# Fitting an antibody to a DUF4160 protein

How does an antibody hold a surface that is both oily and charged? This site on a bacterial DUF4160 domain-containing protein combines a strand offering backbone hydrogen bonds, a helix mixing nonpolar and charged side chains, and acidic loops. Covering the oily parts tends to pay, but polar groups stripped of water need new partners.

Target: MKATLRYFSKNRIQGRYVVELSIHEVAESRKYPDGIKYGLICRDLGTGDYVLMDNHHPKGPHVHVNDTEFTYDYVSDDQLIEDFKMLVLKELGLKL

Starting antibody Fv: VH: QVQLVQSGAEVKKPGSSVKVSCKASGGTFSRYAYNWVRQAPGQGLEWMGGISTVLDKANYAQKFQGRVTITADKSTSTAYMELSSLRSEDTAVYYCAREYKETLTPTEGMGVWGQGTTVTVSS VL: QSVLTQPPSASGTPGQRVTISCSGSSSNIRYRSVNWYQQLPGTAPKLLIYDDNKRPSGVPDRFSGSKSGTSASLAISGLQSEDEADYYCAARDSKLPVMVFGGGIKLTVL

Predicted complex (target, then binder):
């Protein structure tokens, strides 16, 4: 299966937060109906708290805020990143 | 058991606005998304929009973009839908509906419905 | 955006199995989960099926959903008089964050 990188960054912020964003273009399919494969995570190394958004098979699209899980419908890369940043700010207090 | 209780029926003149409330009780308001669906007399269901309480972000059907505003107040566990520039064809029963699953986004499956609010638009 | 198409009516007799169809496209049903709603006369809709074939708590197993390609079906076995209602399919648009309902089908139990 061909996957084309759209966006990748991995940063350590304030010596405390690890943020990794990974977005790939993939063929549209039942597993990836939007033609996108993504994994976004922010982990606070000091507390162990984290925010995760990904759509990887076999689980498919899901969001974690620590032990709380939500579903998520992708619209666009920009909205995905915006929603992730809003969730990280709200839950971890970190403005990205 | 969550219940959604909507505000009462309204009679409105063309060109005015209506704001319908939807109060959730018996559940966790802030982990769910809420939808608004209307049904004109003798017609089918029509999705208007929905709001993520987690993201405080609303999505709208293109037909209503610019006329509808959907908001949520976590402190009162109440969702609102305001429709402006009312016309006679906006006469309908307006339903609020909560998603079945905890979710960041509406549009996944409306598991709990309010009783409906009849809005009549006449001159 | 594509409209989901349902026949306007269907009928069955008590005890029989009836199948209600919903036709969509690649703009919805092919890639998005299908939900089914029941609306009894004078009441709000009720979720019968989500994620193509899953039942919420309290929905009897005589209701079942299936999907093949761009079409979805709701099957009702052991038909009962209280199943007389309107039935709607719904799915998200494949590209836009909007829900689309079918036109609804009136099921009569004879």

None of these binders has been made or tested; all structures and binding effects are predictions. H: and L: mark the heavy and light chains, unprefixed residues belong to the target, and numbering runs sequentially along each chain. Each variant modifies the working design, the best one so far.

## 1. H:Glu102Gln

Q: Would H:Glu102Gln tighten or loosen the grip on the target?

A: Tighten it, the prediction says. This CDR-H3 position still rests on Phe70 and pairs backbones with Thr71, but gains a hydrogen bond to the Glu69 backbone, probably because an amide can donate where a carboxylate cannot. The change is kept.

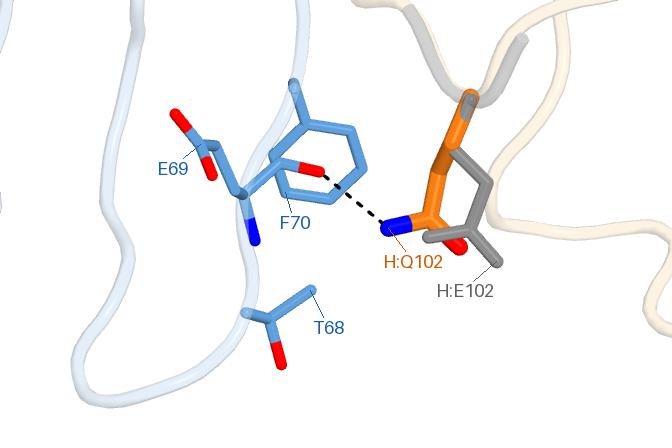
H:Glu102Gln beside Glu69 and Phe70, with the old side chain gray, the new one orange and target residues blue. Throughout, dashed lines are the polar contacts of just the one model drawn; a bond that most other predictions lack is treated as absent in the text.

## 2. H:Val54Tyr + L:Tyr31Arg + L:Lys95Tyr

Q: This variant and the working design bind about equally. True or false?

A: False; the variant is predicted to bind better. In CDR-H2, valine meets only Phe70, whereas H:Tyr54 also reaches Leu87, Lys90 and Glu91 on the helix, hydrogen-bonding to Glu91. L:Arg31 turns a hydrogen bond with Glu28 into a salt bridge, while L:Tyr95, like the lysine, only grazes Val75. The credit cannot be divided, and all three changes carry forward.

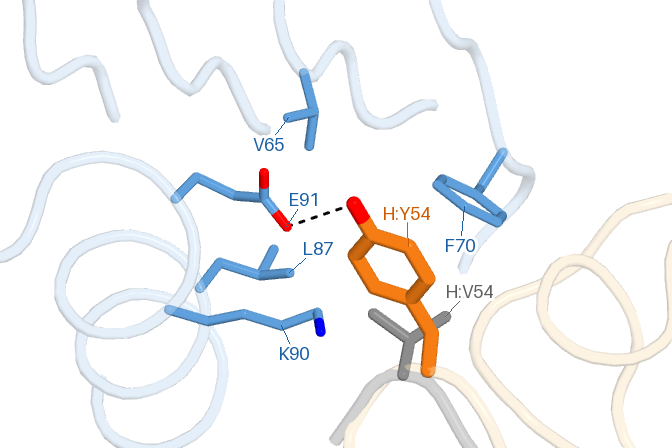
H:Val54Tyr with Phe70, Leu87, Lys90 and Glu91.

## 3. H:Leu55Ile + L:Ser94Tyr

Q: In which direction, if any, does binding move?

A: Downward: predicted binding deteriorates. Isoleucine lies against Asp83, Met86 and Leu87 just as leucine does, and L:Tyr94 stays as marginal to Asp34 as the serine. The contacts do not explain the loss. Neither change is kept.

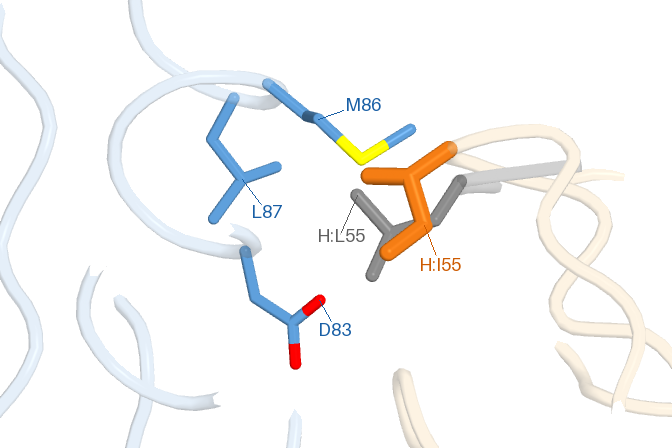
H:Leu55Ile with Asp83, Met86 and Leu87.

## 4. H:Thr103Ser + H:Glu108Tyr

Q: What happens to binding in this variant?

A: It is predicted to go down. Both CDR-H3 positions lose their hydrogen bonds to Thr71, H:Tyr108 hardly reaches Asp73, and L:Arg32 loses its salt bridge there. The polar network along the strand seems to loosen, though either change could be responsible.

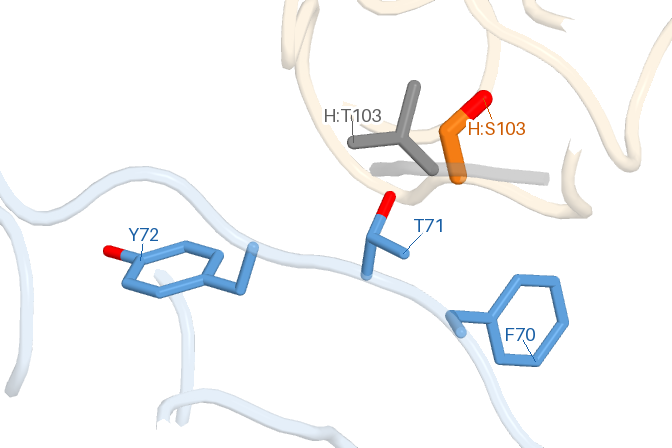
H:Thr103Ser with Phe70, Thr71 and Tyr72.

## 5. H:Arg31Asn + H:Tyr54Val + L:Arg32Asn

Q: Which tag fits this variant: better, worse or tie?

A: Worse, by a wide predicted margin. H:Val54 keeps Phe70 but falls short of the helix, and neutral L:Asn32 forfeits salt bridges to Asp34 and Asp73. H:Asn31 trades a hydrogen bond with Thr68 for contact with Phe70. Losing packing and charge pairing together plausibly explains the drop.

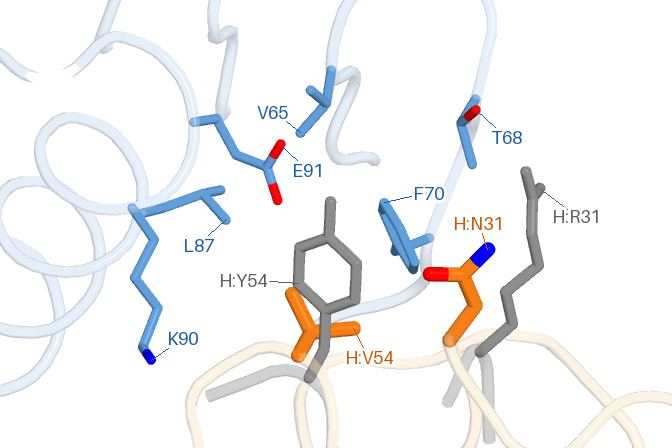
H:Tyr54Val and H:Arg31Asn with Thr68, Phe70, Leu87 and Glu91.

## 6. H:Gln102Asn + H:Glu108Gln + L:Arg31Tyr

Q: Suppose these changes were present. Would the antibody become a poorer binder?

A: Yes, a far poorer one, as modelled. The shorter H:Asn102 preserves its hydrogen bonds but no longer leans on Phe70. H:Gln108 bonds to Asp73 instead of Thr71, and L:Tyr31 exchanges the Glu28 salt bridge for contact with Pro33. Several modest losses may be adding up.

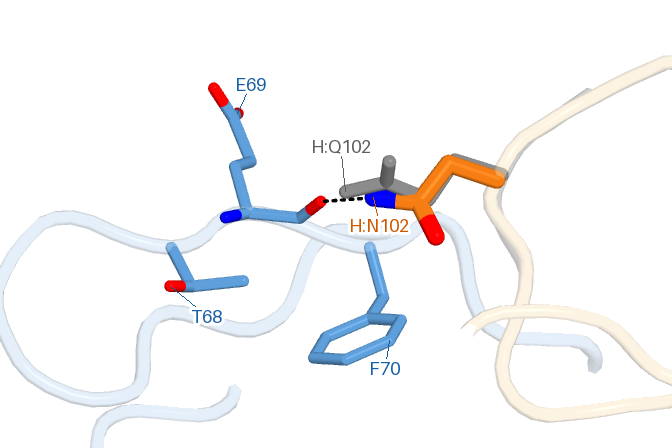
H:Gln102Asn with Thr68, Glu69 and Phe70.

## 7. H:Arg31Asp + H:Thr103Val + H:Glu108Ser

Q: Would this combination tighten or loosen the grip?

A: Loosen it greatly, by prediction. Valine has threonine's shape without its hydroxyl, and the hydrogen bonds to Thr71 vanish. H:Ser108 finds no lasting partner, while H:Asp31 gives up the bond to Thr68. Nearby, H:Thr105 lets go of Tyr72 and the Asp73 backbone, suggesting that the disturbance spreads along CDR-H3.

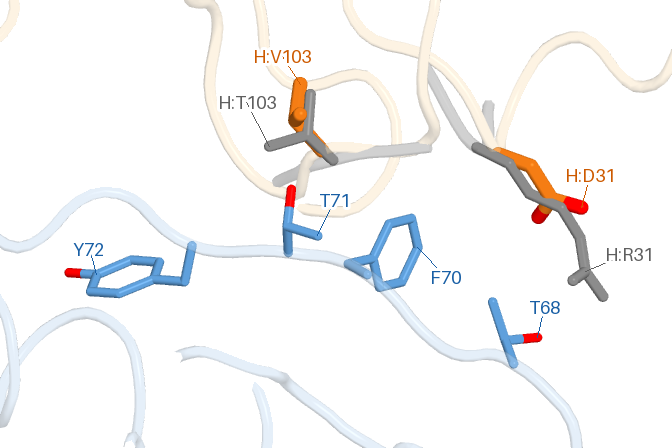
H:Thr103Val and H:Arg31Asp with Thr68, Phe70 and Thr71.

## 8. H:Tyr54Leu + H:Thr105Ser + H:Glu108Asp

Q: These changes leave binding about equal to the working design's. True or false?

A: False; computed binding is worse. H:Leu54 covers Phe70 and Leu87 but misses Lys90 and Glu91. H:Ser105 holds Asp73 but loses Tyr72, and H:Asp108 no longer hydrogen-bonds to Thr71. Each replacement is smaller, so lost reach is a reasonable explanation.

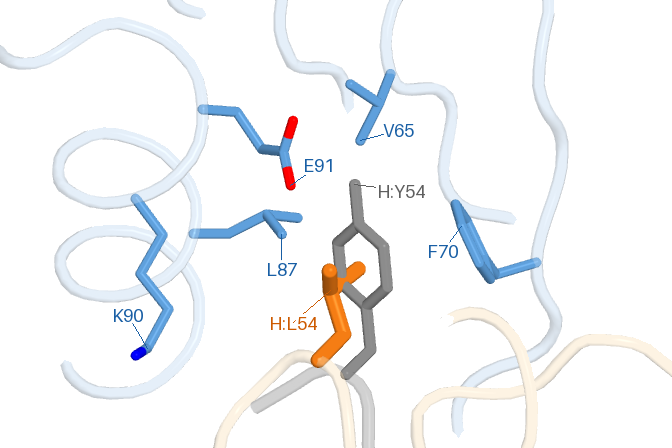
H:Tyr54Leu with Phe70, Leu87, Lys90 and Glu91.

## 9. H:Tyr54Asp + H:Thr107Met

Q: Which way, if any, does binding shift?

A: Steeply downward, in the prediction. H:Asp54 gains a salt bridge to Lys90 but abandons the ring's packing, and neighbouring H:Leu55 loses Met86 and Leu87. H:Thr107 has little contact to give up, and methionine makes nothing steady. A new charge pair apparently cannot repay uncovering a nonpolar patch.

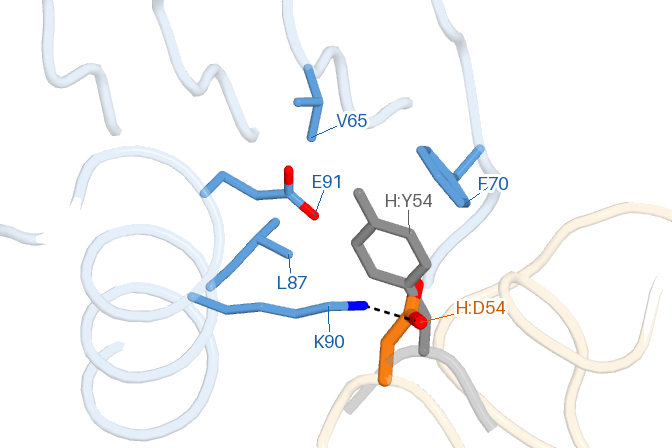
H:Tyr54Asp with Phe70, Leu87, Lys90 and Glu91.

## 10. H:Thr103Val + L:Arg31Trp

Q: What happens to binding with this pair?

A: It is predicted to fall sharply. The variant cannot be placed reliably on the target, so its contacts are unknown. The changes remove a hydroxyl that bonds to Thr71 and a charge that pairs with Glu28; either loss could matter.

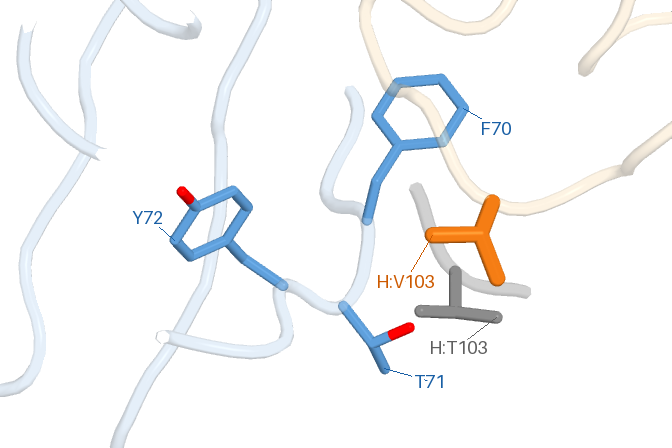
H:Thr103Val with Phe70, Thr71 and Tyr72.

## 11. H:Leu104Tyr + L:Pro97Ser

Q: Better, worse or tie?

A: Far worse, as computed, and no trustworthy binding arrangement emerges. In the working design, H:Leu104 nestles among Val63, Phe70, Tyr72 and Leu87, while L:Pro97 rests on Val75. Tyrosine may be too bulky or polar for that hollow, though losing proline could also unsettle CDR-L3.

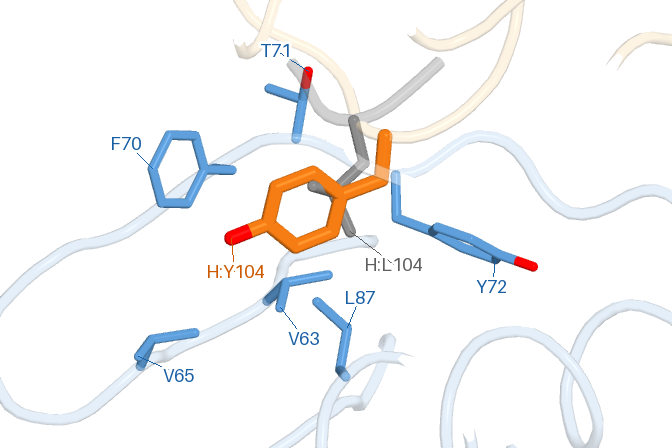
H:Leu104Tyr with Val63, Phe70, Tyr72 and Leu87.

## 12. H:Leu55Phe + L:Arg92Ser + L:Tyr95Phe

Q: Would these changes make a poorer binder?

A: Yes, a much poorer one is expected. Both phenylalanines keep their predecessors' contacts. L:Ser92, however, loses arginine's salt bridge to Asp73, its hydrogen bond to the Tyr74 backbone and its contact with Val75. That makes it the leading suspect, although it is not tested alone.

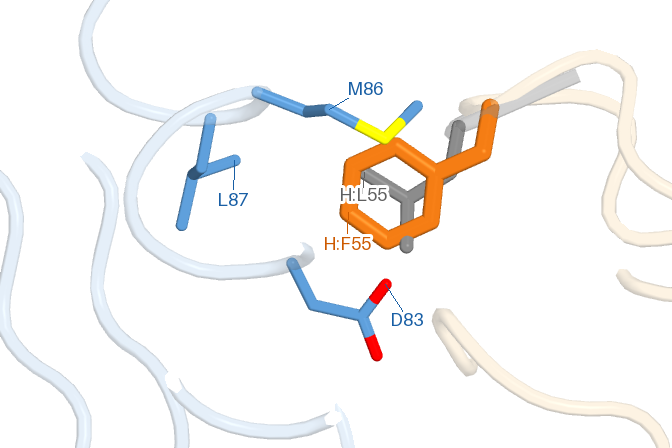
H:Leu55Phe with Asp83, Met86 and Leu87.

## 13. H:Arg31Leu + H:Thr103Ser

Q: Would this pair tighten or loosen the grip?

A: Tighten it, according to the prediction. In CDR-H1, H:Leu31 leaves Thr68 and settles against Phe70, a natural partner for a nonpolar side chain. H:Ser103 makes less contact with Thr71 than threonine does, but here retains a hydrogen bond to it. H:Lys57 also picks up Met86. The added packing may outweigh the losses, and both changes join the working design.

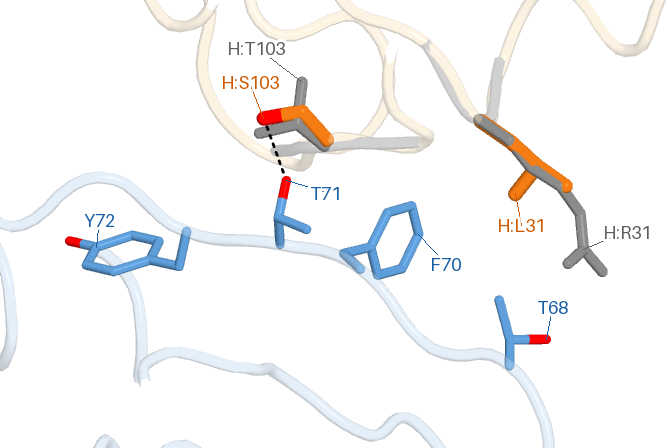
H:Thr103Ser and H:Arg31Leu with Thr68, Phe70 and Thr71.

## 14. H:Gln102Val + H:Thr105Asn + L:Arg92Leu

Q: This variant binds about as well as the working design. True or false?

A: False; its modelled binding is far worse. H:Val102 holds Phe70 and Thr71 but loses the bond to the Glu69 backbone. L:Leu92 still touches Asp73, without the salt bridge or the bond to Tyr74. H:Asn105 preserves threonine's contacts, so suspicion falls on the two nonpolar replacements.

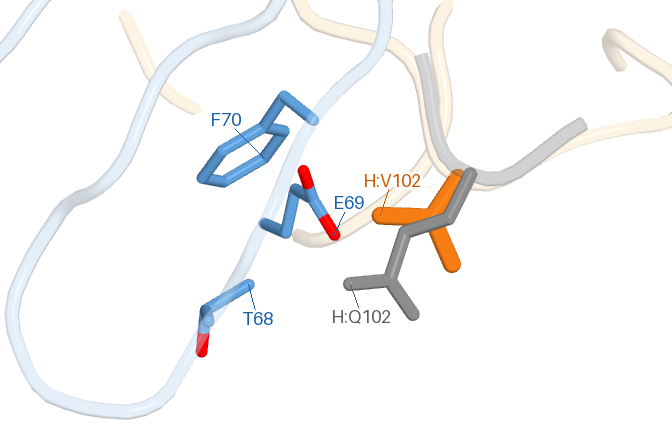
H:Gln102Val with Thr68, Glu69 and Phe70.

## 15. H:Leu31Ile + H:Tyr54Glu + H:Leu55Tyr

Q: In which direction, if any, do these changes move binding?

A: Downward: predicted binding deteriorates severely. The complex is too uncertain to reveal new contacts. The replaced residues cover Phe70 and the helix face around Leu87, where an added charge or a bulkier side chain might fit poorly.

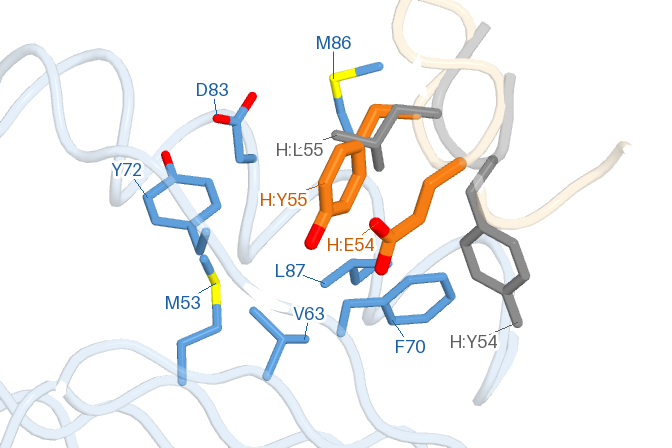
H:Tyr54Glu and H:Leu55Tyr, laid onto the earlier design's pose, with Phe70, Asp83, Met86 and Leu87.

## 16. H:Tyr54Ile + H:Gln102Asp

Q: What becomes of binding in this variant?

A: It is expected to drop a long way. With no dependable placement on the target, only chemistry offers clues. Isoleucine lacks tyrosine's reach and its hydroxyl for Glu91, while aspartate cannot donate glutamine's hydrogen bond to the Glu69 backbone.

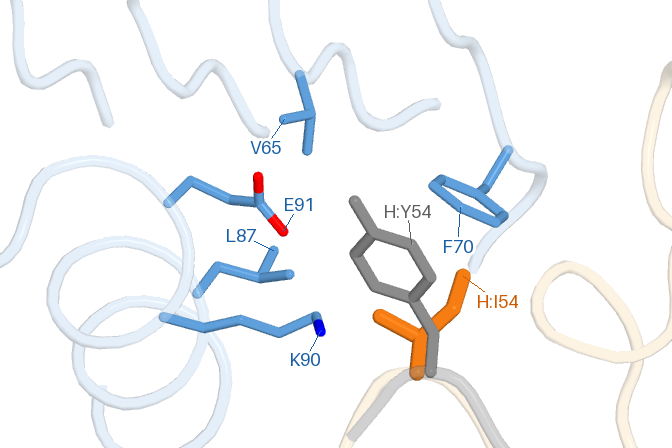
H:Tyr54Ile, laid onto the earlier design's pose, with Phe70, Leu87, Lys90 and Glu91.

## 17. H:Leu31Asn + H:Tyr54Val

Q: Does this variant earn better, worse or tie?

A: Worse, by prediction. Both positions still meet Phe70, but valine surrenders Leu87, Lys90 and Glu91, and H:Leu104 also slips off Leu87. A reduced hold on the helix is the likeliest reading, though asparagine's polarity may contribute.

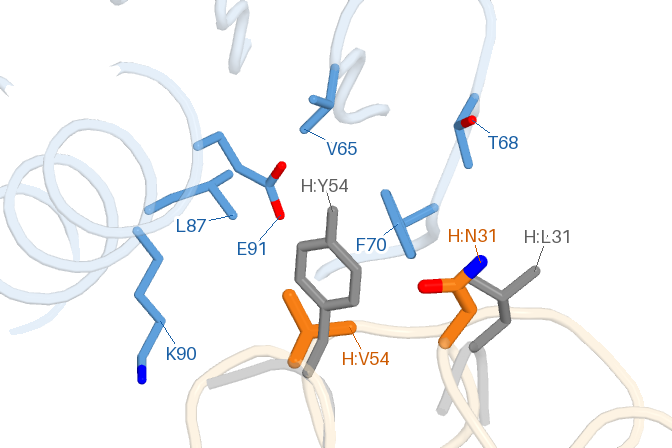
H:Tyr54Val and H:Leu31Asn with Phe70, Leu87, Lys90 and Glu91.

## 18. H:Tyr54Val + H:Ser103Thr + H:Glu108Tyr

Q: Suppose all three changes were present. Would binding be poorer?

A: Yes, it is predicted to be. H:Thr103 regains its fuller contact with Thr71, but H:Val54 again misses the helix, and H:Tyr108 loses both Thr71 and Asp73. Those losses seem to dominate, and the working design stands.

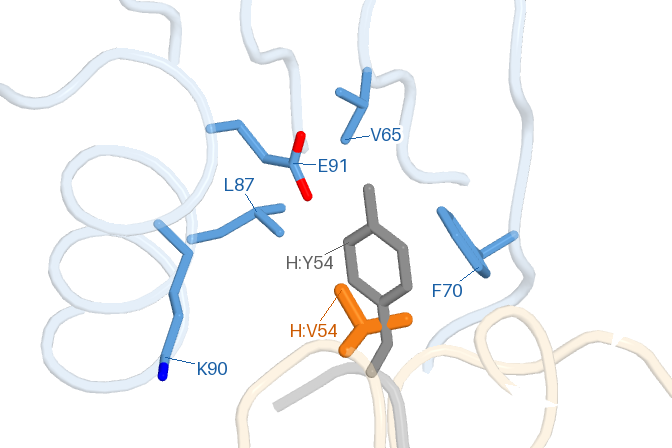
H:Tyr54Val with Phe70, Leu87, Lys90 and Glu91.

## What this target wants

The best design is variant 13, predicted to bind far better than the start, with a confidently modelled interface. It carries H:Arg31Leu + H:Val54Tyr + H:Glu102Gln + H:Thr103Ser + L:Tyr31Arg + L:Lys95Tyr.

Final sequence: VH: QVQLVQSGAEVKKPGSSVKVSCKASGGTFSLYAYNWVRQAPGQGLEWMGGISTYLDKANYAQKFQGRVTITADKSTSTAYMELSSLRSEDTAVYYCAREYKQSLTPTEGMGVWGQGTTVTVSS VL: QSVLTQPPSASGTPGQRVTISCSGSSSNIRRRSVNWYQQLPGTAPKLLIYDDNKRPSGVPDRFSGSKSGTSASLAISGLQSEDEADYYCAARDSYLPVMVFGGGIKLTVL

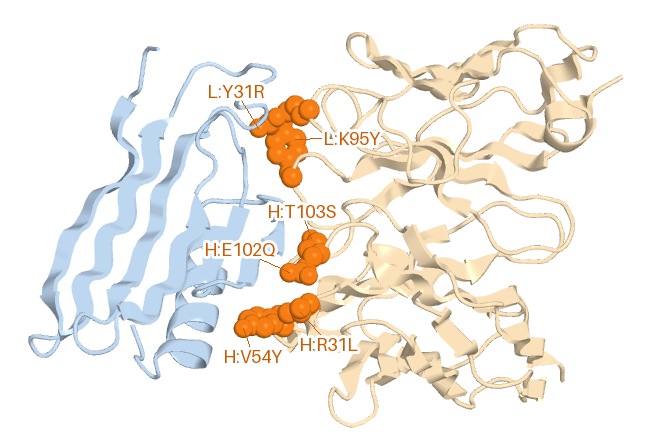
The final complex, with the target pale blue, the binder pale orange and side chains that differ from the start as orange spheres.

Along the strand, the predictions favor a CDR-H3 that pairs backbones with Thr71 and adds well-placed polar side chains. H:Gln102, the only change assessed alone, offers an amide long enough to engage both Glu69 and Phe70. A small hydroxyl side chain, as in H:Ser103, and the full length of H:Glu108 supply hydrogen bonds to Thr71.

Between strand and helix, they favor nonpolar cover: H:Leu104 in the hollow, H:Leu31 on Phe70, and H:Leu55 on Met86 and Leu87. H:Tyr54 spans from Phe70 to Glu91, and every variant replacing it fares worse, always alongside other changes.

Around the acidic rim, they favor positive charge. In the final model, H:Lys57 pairs with Asp83, L:Arg30 with Glu28, L:Arg31 now with Asp34, L:Arg32 with Asp34 and Asp73, and L:Arg92 with Asp73.

Although combined changes leave individual blame uncertain, the predictions argue against shrinking or acidifying H:Tyr54, enlarging H:Leu104, removing the hydrogen-bonding groups that face the strand, and neutralizing the light-chain arginines beside the acidic loops.